A tyrosine on a β-strand sits in the middle of this binding site, with hydrophobic and acidic side chains around it. The target is a TRAM domain-containing protein from the TACK group, and the binder is a 66-residue helical minibinder. All structures and outcomes here are computed predictions, untested by experiment.

Target sequence: MRVKSNVSEEKRELYKKGVVVDVEKTADGYAIGVKNGFVVEYFFAEKPIERGSKVKVYCIYGKRYLKSRFEIIVEGPPMTSENN

Starting binder: MSSFEAFARRALSHTLSNPAPPAERESKAYTLYRMLEERASPEQRRILKRVYDEQMRKFRRELAAQ

Here is the predicted structure of the unmutated complex.
Amino acid sequence: MRVKSNVSEEKRELYKKGVVVDVEKTADGYAIGVKNGFVVEYFFAEKPIERGSKVKVYCIYGKRYLKSRFEIIVEGPPMTSENN
Amino acid sequence: MSSFEAFARRALSHTLSNPAPPAERESKAYTLYRMLEERASPEQRRILKRVYDEQMRKFRRELAAQ
């Protein structure tokens, strides 16, 4: 019997770390711009992530289908300053 | 200009200006376009297609000038 666990053997690898610099609502969720150095890349999230949030972006590989997707994990509170 | 249009221009400009080979930048821009298209409203899709076509036309023209 084919066990469902084989299908759930997705690999998760850290793709990048960065700070959220851009958040835009779409019909199905949010487009999230993550900056690391001078590179900004955009990813999709179902829930909003506050600008300034420090995040890790993981690439999740499908074993047989070559398709991958990204997940964003918030590491801590937004890096904001109220004093200026 | 709408918030979504400003965003689409910004996102594609960043992608097309990242420090990478031109072919990779073009490929990444297309991937971004498809990701946004899949999750956009009908109005957002119209805006996105217009912006994408404009940005790619400019990008290819600039490459040809180099």

At the start, Phe7, Ala11 and His14 of the binder's first helix and Leu32 and Met35 of its second gather around target Tyr42. The loop between these helices rests against target Val39. Each variant is built on, and compared with, the working design, meaning the best so far. Residues belong to the binder unless marked as the target's.

## Variant 1: position 35

Alanine in place of Met35 has a favorable predicted effect on binding. The methionine, on the second helix, lies across target Tyr42, Phe43 and Phe44. Alanine reaches only target Phe44, and the neighboring Leu36 now meets that ring too. A smaller side chain may let the helix settle more comfortably against the strand. This variant becomes the working design.

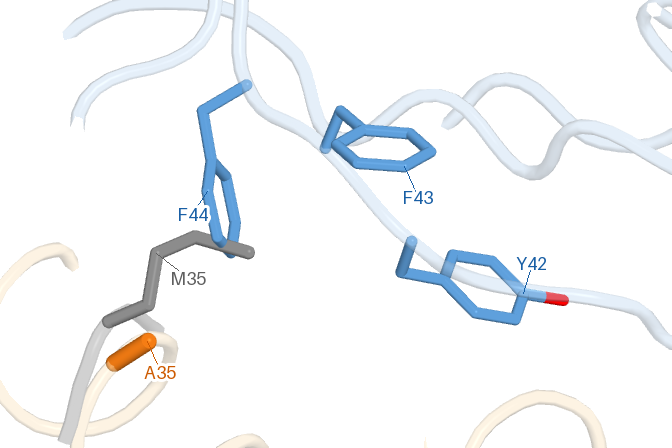
Alanine (orange) in place of Met35 (gray), with target Tyr42, Phe43 and Phe44 in blue. Throughout, dashed lines are the polar contacts of just the one model drawn; the text follows the consensus of the predictions, so the two can differ.

## Variant 2: positions 11, 32 and 39

Serine in place of Ala11, alanine in place of Leu32 and leucine in place of Arg39 bring a steep decline in predicted affinity. In the working design, Ala11 and Leu32 touch target Tyr42, while Arg39 lies against target Asp28 and Phe44. The variant has no reliable placement on the target. Thinner hydrophobic cover for the tyrosine is a plausible cause, but the changes cannot be separated.

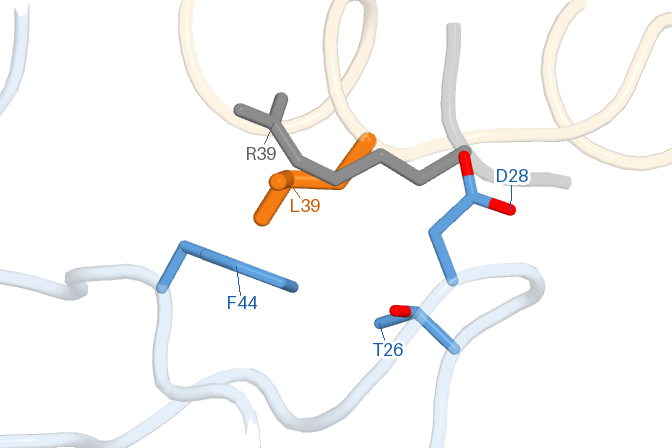
Leucine in place of Arg39, with target Thr26, Asp28 and Phe44.

## Variant 3: position 63

Benchmarked against the working design, valine in place of Leu63 ranks about equally for predicted binding. Neither side chain makes lasting contact with the target from this spot on the third helix. Elsewhere, Pro19 loses touch with target Phe38 at no evident cost. Leu63 stays.

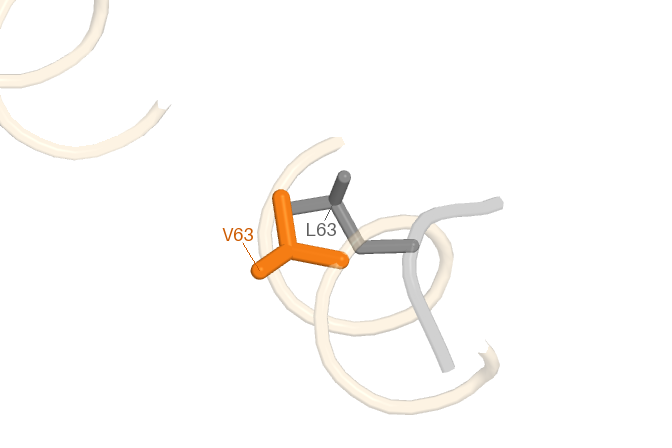
Valine in place of Leu63, with no target residue near enough to draw.

## Variant 4: positions 18, 38 and 40

The binder with histidine in place of Asn18, aspartate in place of Glu38 and asparagine in place of Ala40 is predicted to underperform the working design. Histidine preserves the loop's contact with target Val39 and its hydrogen bond to the backbone of target Val40. Position 38 stays off the target, and position 40 only grazes it. Leu32 loses contact with target Tyr42, but the contacts at the changed positions do not explain the decline.

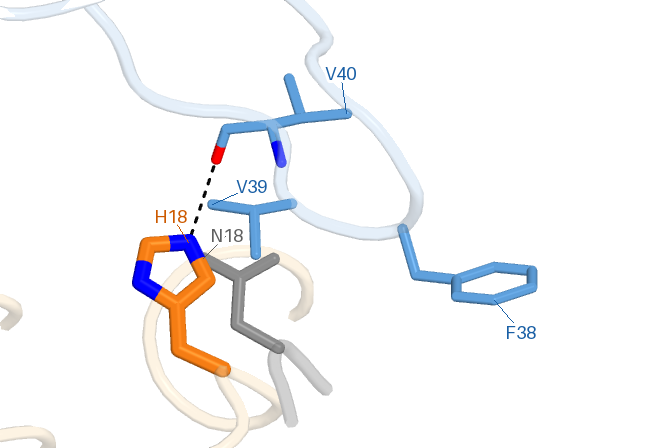
Histidine in place of Asn18, with target Phe38, Val39 and Val40.

## Variant 5: positions 18, 36 and 40

With valine in place of each of Asn18, Leu36 and Ala40, the binder's modelled hold on the target is weaker. Val18 lacks a polar side chain, and the hydrogen bond to target Val40 disappears. Val36 still meets target Phe44, and Val40 remains peripheral. Phe7, Pro19 and Leu32 lose contact with target Asp22, Phe38 and Tyr42 respectively, suggesting a general loosening that cannot be traced to one change.

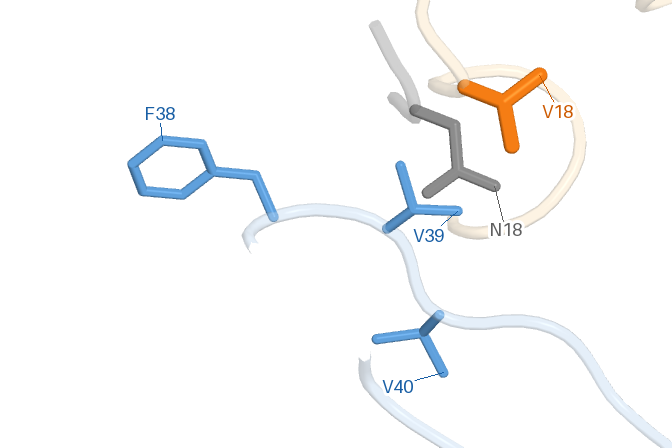
Valine in place of Asn18, with target Phe38, Val39 and Val40.

## Variant 6: position 10

Per the model, valine in place of Arg10 probably lowers affinity for the target. The arginine reaches from the first helix to form a salt bridge with target Asp22, although it also lies near the positive charge of target Arg51. Valine only brushes target Asp22 and Tyr42. The salt bridge seems to be worth more than any relief from repulsion.

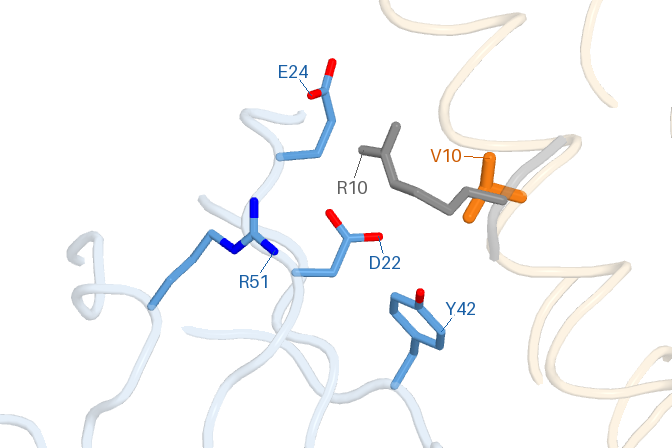
Valine in place of Arg10, with target Asp22, Glu24, Tyr42 and Arg51.

## Variant 7: position 14

Isoleucine in place of His14 has a roughly neutral predicted effect on binding. Histidine lies against target Val40 and Tyr42, whereas isoleucine keeps only the valine contact. Meanwhile Arg10 gains a salt bridge with target Glu24, which may offset the loss. The working design keeps His14.

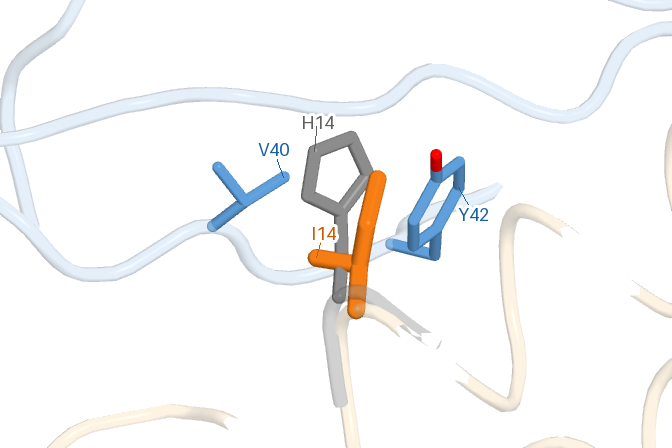
Isoleucine in place of His14, with target Val40 and Tyr42.

## Variant 8: positions 11, 36 and 38

Valine in place of Ala11, tryptophan in place of Leu36 and aspartate in place of Glu38 produce a large drop in computed affinity. Ala11 and Leu36 ordinarily sit against target Tyr42 and Phe44 respectively, so larger side chains may crowd those rings. No dependable bound arrangement emerges in which to check that idea.

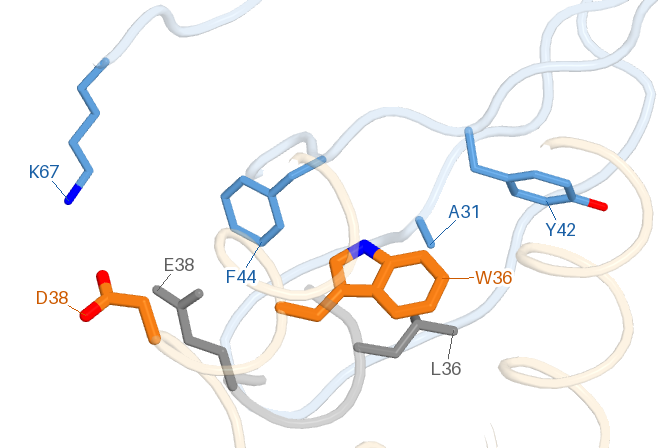
Tryptophan in place of Leu36 and aspartate in place of Glu38, with target Ala31, Tyr42, Phe44 and Lys67.

## Variant 9: positions 19, 38 and 39

The variant with arginine in place of Pro19, tryptophan in place of Glu38 and methionine in place of Arg39 ranks far below the working design for predicted binding. Its position on the target is uncertain. It gives up a rigid proline resting on target Phe38 and Val39, and a positive charge beside target Asp28. Either loss could matter, as could the added bulk of tryptophan.

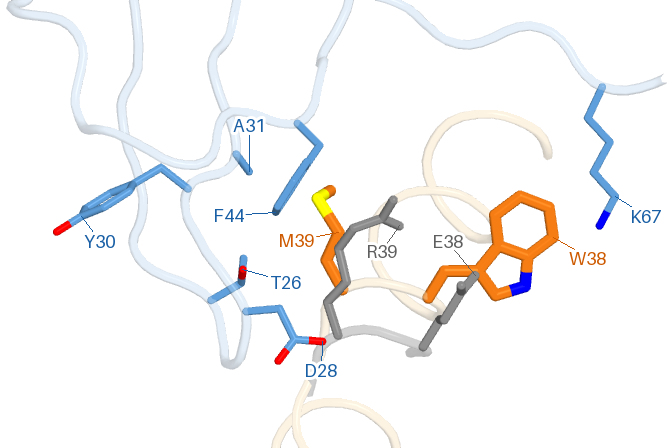
Methionine in place of Arg39 and tryptophan in place of Glu38, with target residues including Asp28, Phe44 and Lys67.

## Variant 10: position 38

The binder with serine in place of Glu38 is predicted to roughly match the working design. Neither residue engages the target steadily, so this charge on the second helix appears dispensable. That hints that the other changes drive the declines in variants 4, 8 and 9, though serine cannot stand in for aspartate or tryptophan. Glu38 is retained.

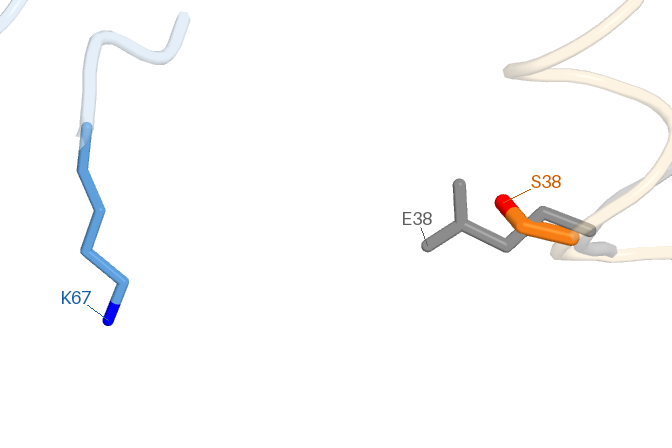
Serine in place of Glu38, with target Lys67.

## Variant 11: position 32

With valine in place of Leu32, the binder's predicted hold is much weaker. Leucine reaches from the second helix to target Tyr42, while the valine variant cannot be placed with confidence. Valine is also hydrophobic, but it is shorter and branches next to the backbone, which suits helices less well. Reach and shape probably both count here.

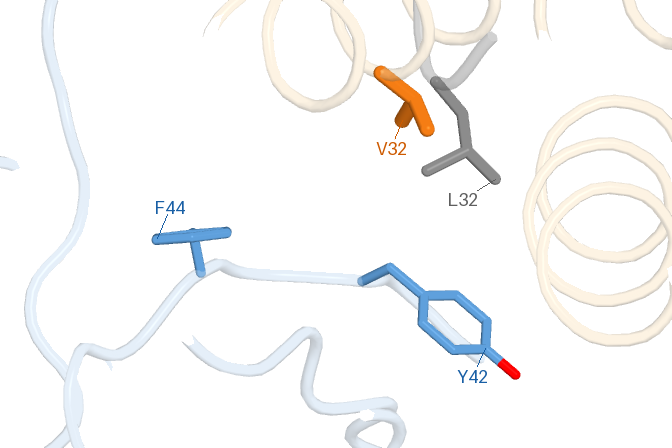
Valine in place of Leu32, with target Tyr42 and Phe44.

## Variant 12: position 39

Lysine in place of Arg39 probably lowers affinity, according to the model. Lysine keeps the positive charge, the contact with target Phe44 and the backbone-to-backbone hydrogen bond with target Ala27, but it no longer lies against target Asp28. Arginine's broad, flat tip may fit this target loop in a way that charge alone cannot reproduce.

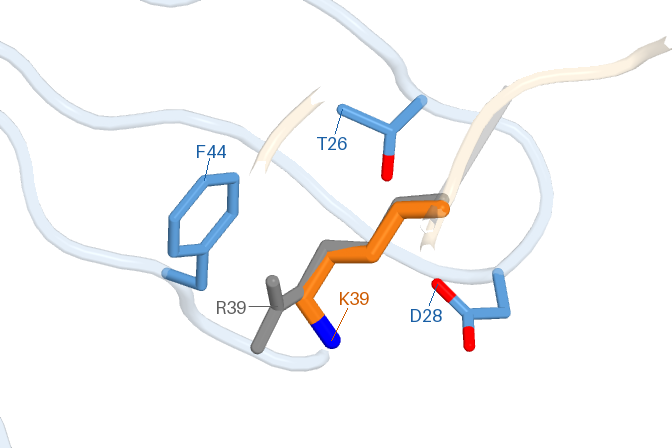
Lysine in place of Arg39, with target Thr26, Asp28 and Phe44.

## Variant 13: positions 18, 36 and 42

Serine in place of Asn18, isoleucine in place of Leu36 and glycine in place of Pro42 give a decline in predicted affinity. The shorter serine loses asparagine's contacts with target Val39 and Val40, a plausible contributor. Ile36 still touches target Phe44, and binder position 42 stays off the interface. Elsewhere, Arg10 gains a salt bridge to target Glu24, while Phe7 and Pro19 slip away from target Asp22 and Phe38.

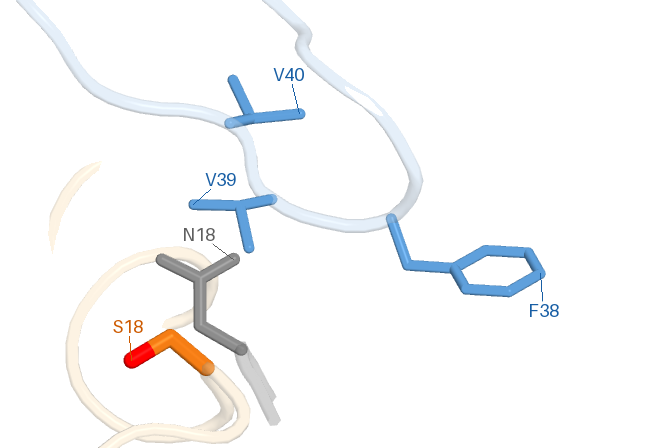
Serine in place of Asn18, with target Phe38, Val39 and Val40.

## Variant 14: positions 4, 7 and 36

Set against the working design, the variant with isoleucine in place of Phe4, valine in place of Phe7 and isoleucine in place of Leu36 ranks far lower for predicted binding. No trustworthy complex emerges. In the working design Phe4 only skims target Glu24, but Phe7 spans target Asp22, Glu24, Ala31 and Tyr42. Valine is probably too small to cover that patch, although its effect is not isolated.

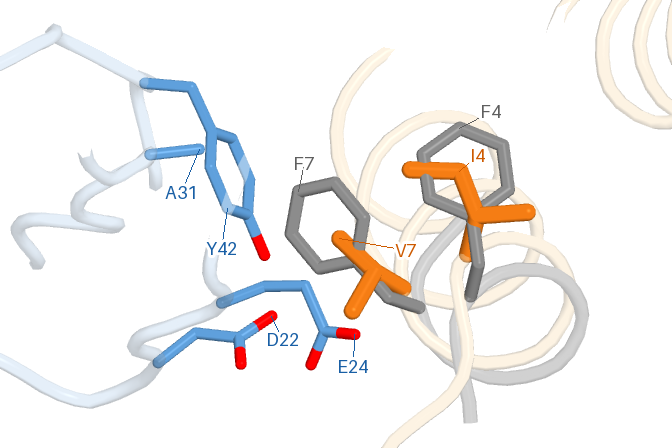
Valine in place of Phe7 and isoleucine in place of Phe4, laid onto the earlier design's pose, with target Asp22, Glu24, Ala31 and Tyr42.

## Variant 15: position 10

The binder with histidine in place of Arg10 is expected to underperform the working design by a wide margin. The salt bridge gives way to glancing contact with target Asp22 and Tyr42, and His14 also parts from that tyrosine. Histidine is shorter than arginine and mostly uncharged at neutral pH. As with valine, the result suggests a need for a long, positive side chain.

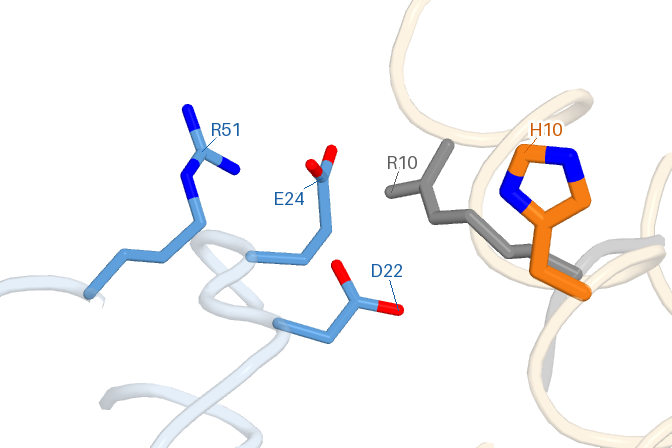
Histidine in place of Arg10, with target Asp22, Glu24 and Arg51.

## Variant 16: position 36

With glutamine in place of Leu36, the binder's computed hold is far weaker. Leucine presses a nonpolar surface against target Phe44, whereas the glutamine variant finds no convincing seat on the target. Its amide would probably have to shed water beside the ring without gaining hydrogen bonds in return.

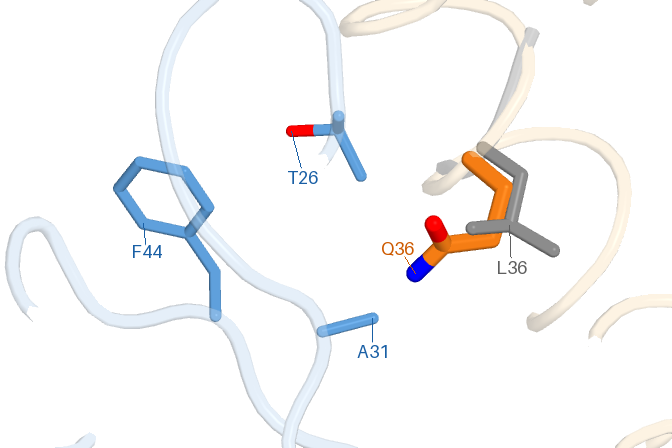
Glutamine in place of Leu36, with target Thr26, Ala31 and Phe44.

## Variant 17: positions 11, 35 and 36

Per the model, isoleucine in place of Ala11, asparagine in place of Ala35 and alanine in place of Leu36 probably lower affinity sharply. The binder shifts: Ile11 leaves target Tyr42 and Asn35 drifts toward target Ser68 and Phe70, though Ala36 still meets target Phe44. Ser3 loses its hydrogen bond to target Glu24, and Phe7 leaves target Asp22 and Tyr42. A new hydrogen bond from Lys28 to target Tyr15 apparently cannot compensate. Redistributing bulk across both helices may spoil their fit.

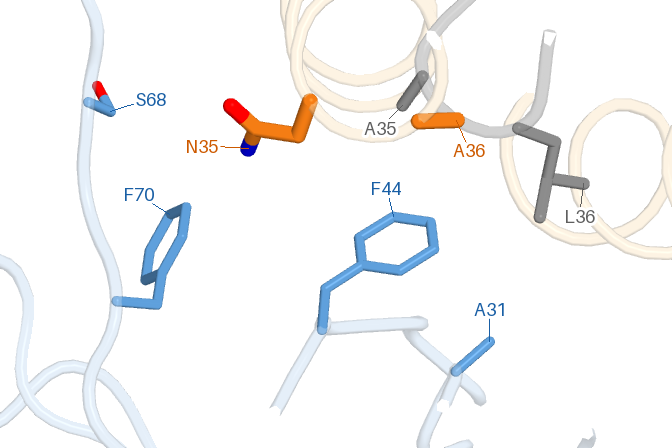
Asparagine in place of Ala35 and alanine in place of Leu36, with target Ala31, Phe44, Ser68 and Phe70.

## Variant 18: positions 12, 13 and 14

Phenylalanine in place of Leu12, alanine in place of Ser13 and asparagine in place of His14 together have a favorable predicted effect on binding. Asn14 stays against target Val40 and replaces histidine's packing against target Tyr42 with a hydrogen bond. Further hydrogen bonds appear between the Phe4 backbone and target Glu24, and between Gln44 and the backbone of target Lys25. Positions 12 and 13 make no lasting target contact before or after, though alanine may steady the helix. No single change can take the credit, and all three are carried forward.

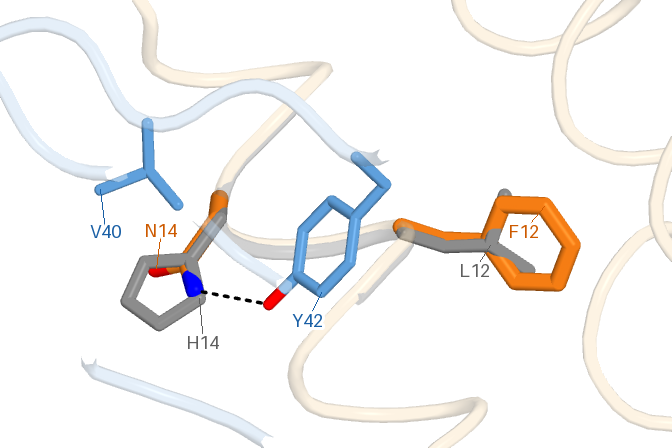
Asparagine in place of His14 and phenylalanine in place of Leu12, with target Val40 and Tyr42.

## The resulting design

Variant 18 is the best overall. It differs from the start by Phe12, Ala13, Asn14 and Ala35, ranks far higher for predicted binding, and has a confidently modelled interface.

Final binder: MSSFEAFARRAFANTLSNPAPPAERESKAYTLYRALEERASPEQRRILKRVYDEQMRKFRRELAAQ

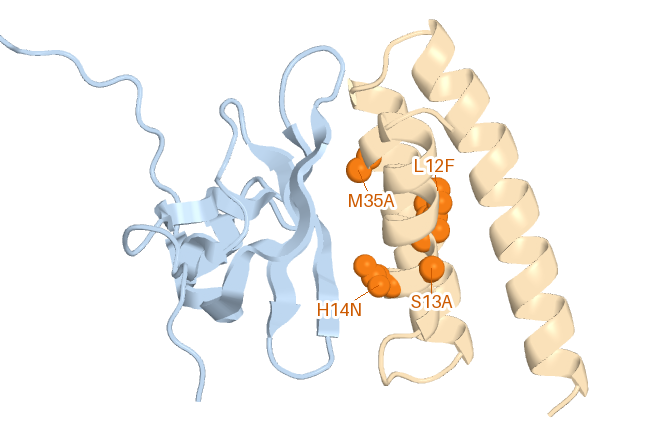
The whole final complex, with the target in pale blue, the binder in pale orange and the side chains that differ from the start as orange spheres.

## What this target wants

The predictions favor closely fitted hydrophobic side chains around target Tyr42 and Phe44. Single changes give the clearest evidence: leucine at binder positions 32 and 36, and a small alanine at 35. Phe7 and Ala11 also cover the tyrosine, though their support comes only from combined changes.

Around this core, the predictions favor arginine at position 10 to pair with target Asp22, and arginine at 39 to lie along target Asp28 and Phe44. More tentatively, they favor asparagine at 18 and 14, for hydrogen bonds to the target's Val40 backbone and Tyr42 respectively. Positions 38 and 63 tolerate the single changes tried, without gain.

They disfavor removing the charge at 10, shortening the side chain at 32 or putting a polar amide at 36. Even conservative changes, such as valine in place of Leu32 or lysine in place of Arg39, cost predicted affinity, so this site appears to ask for the shape of each side chain as well as its chemistry.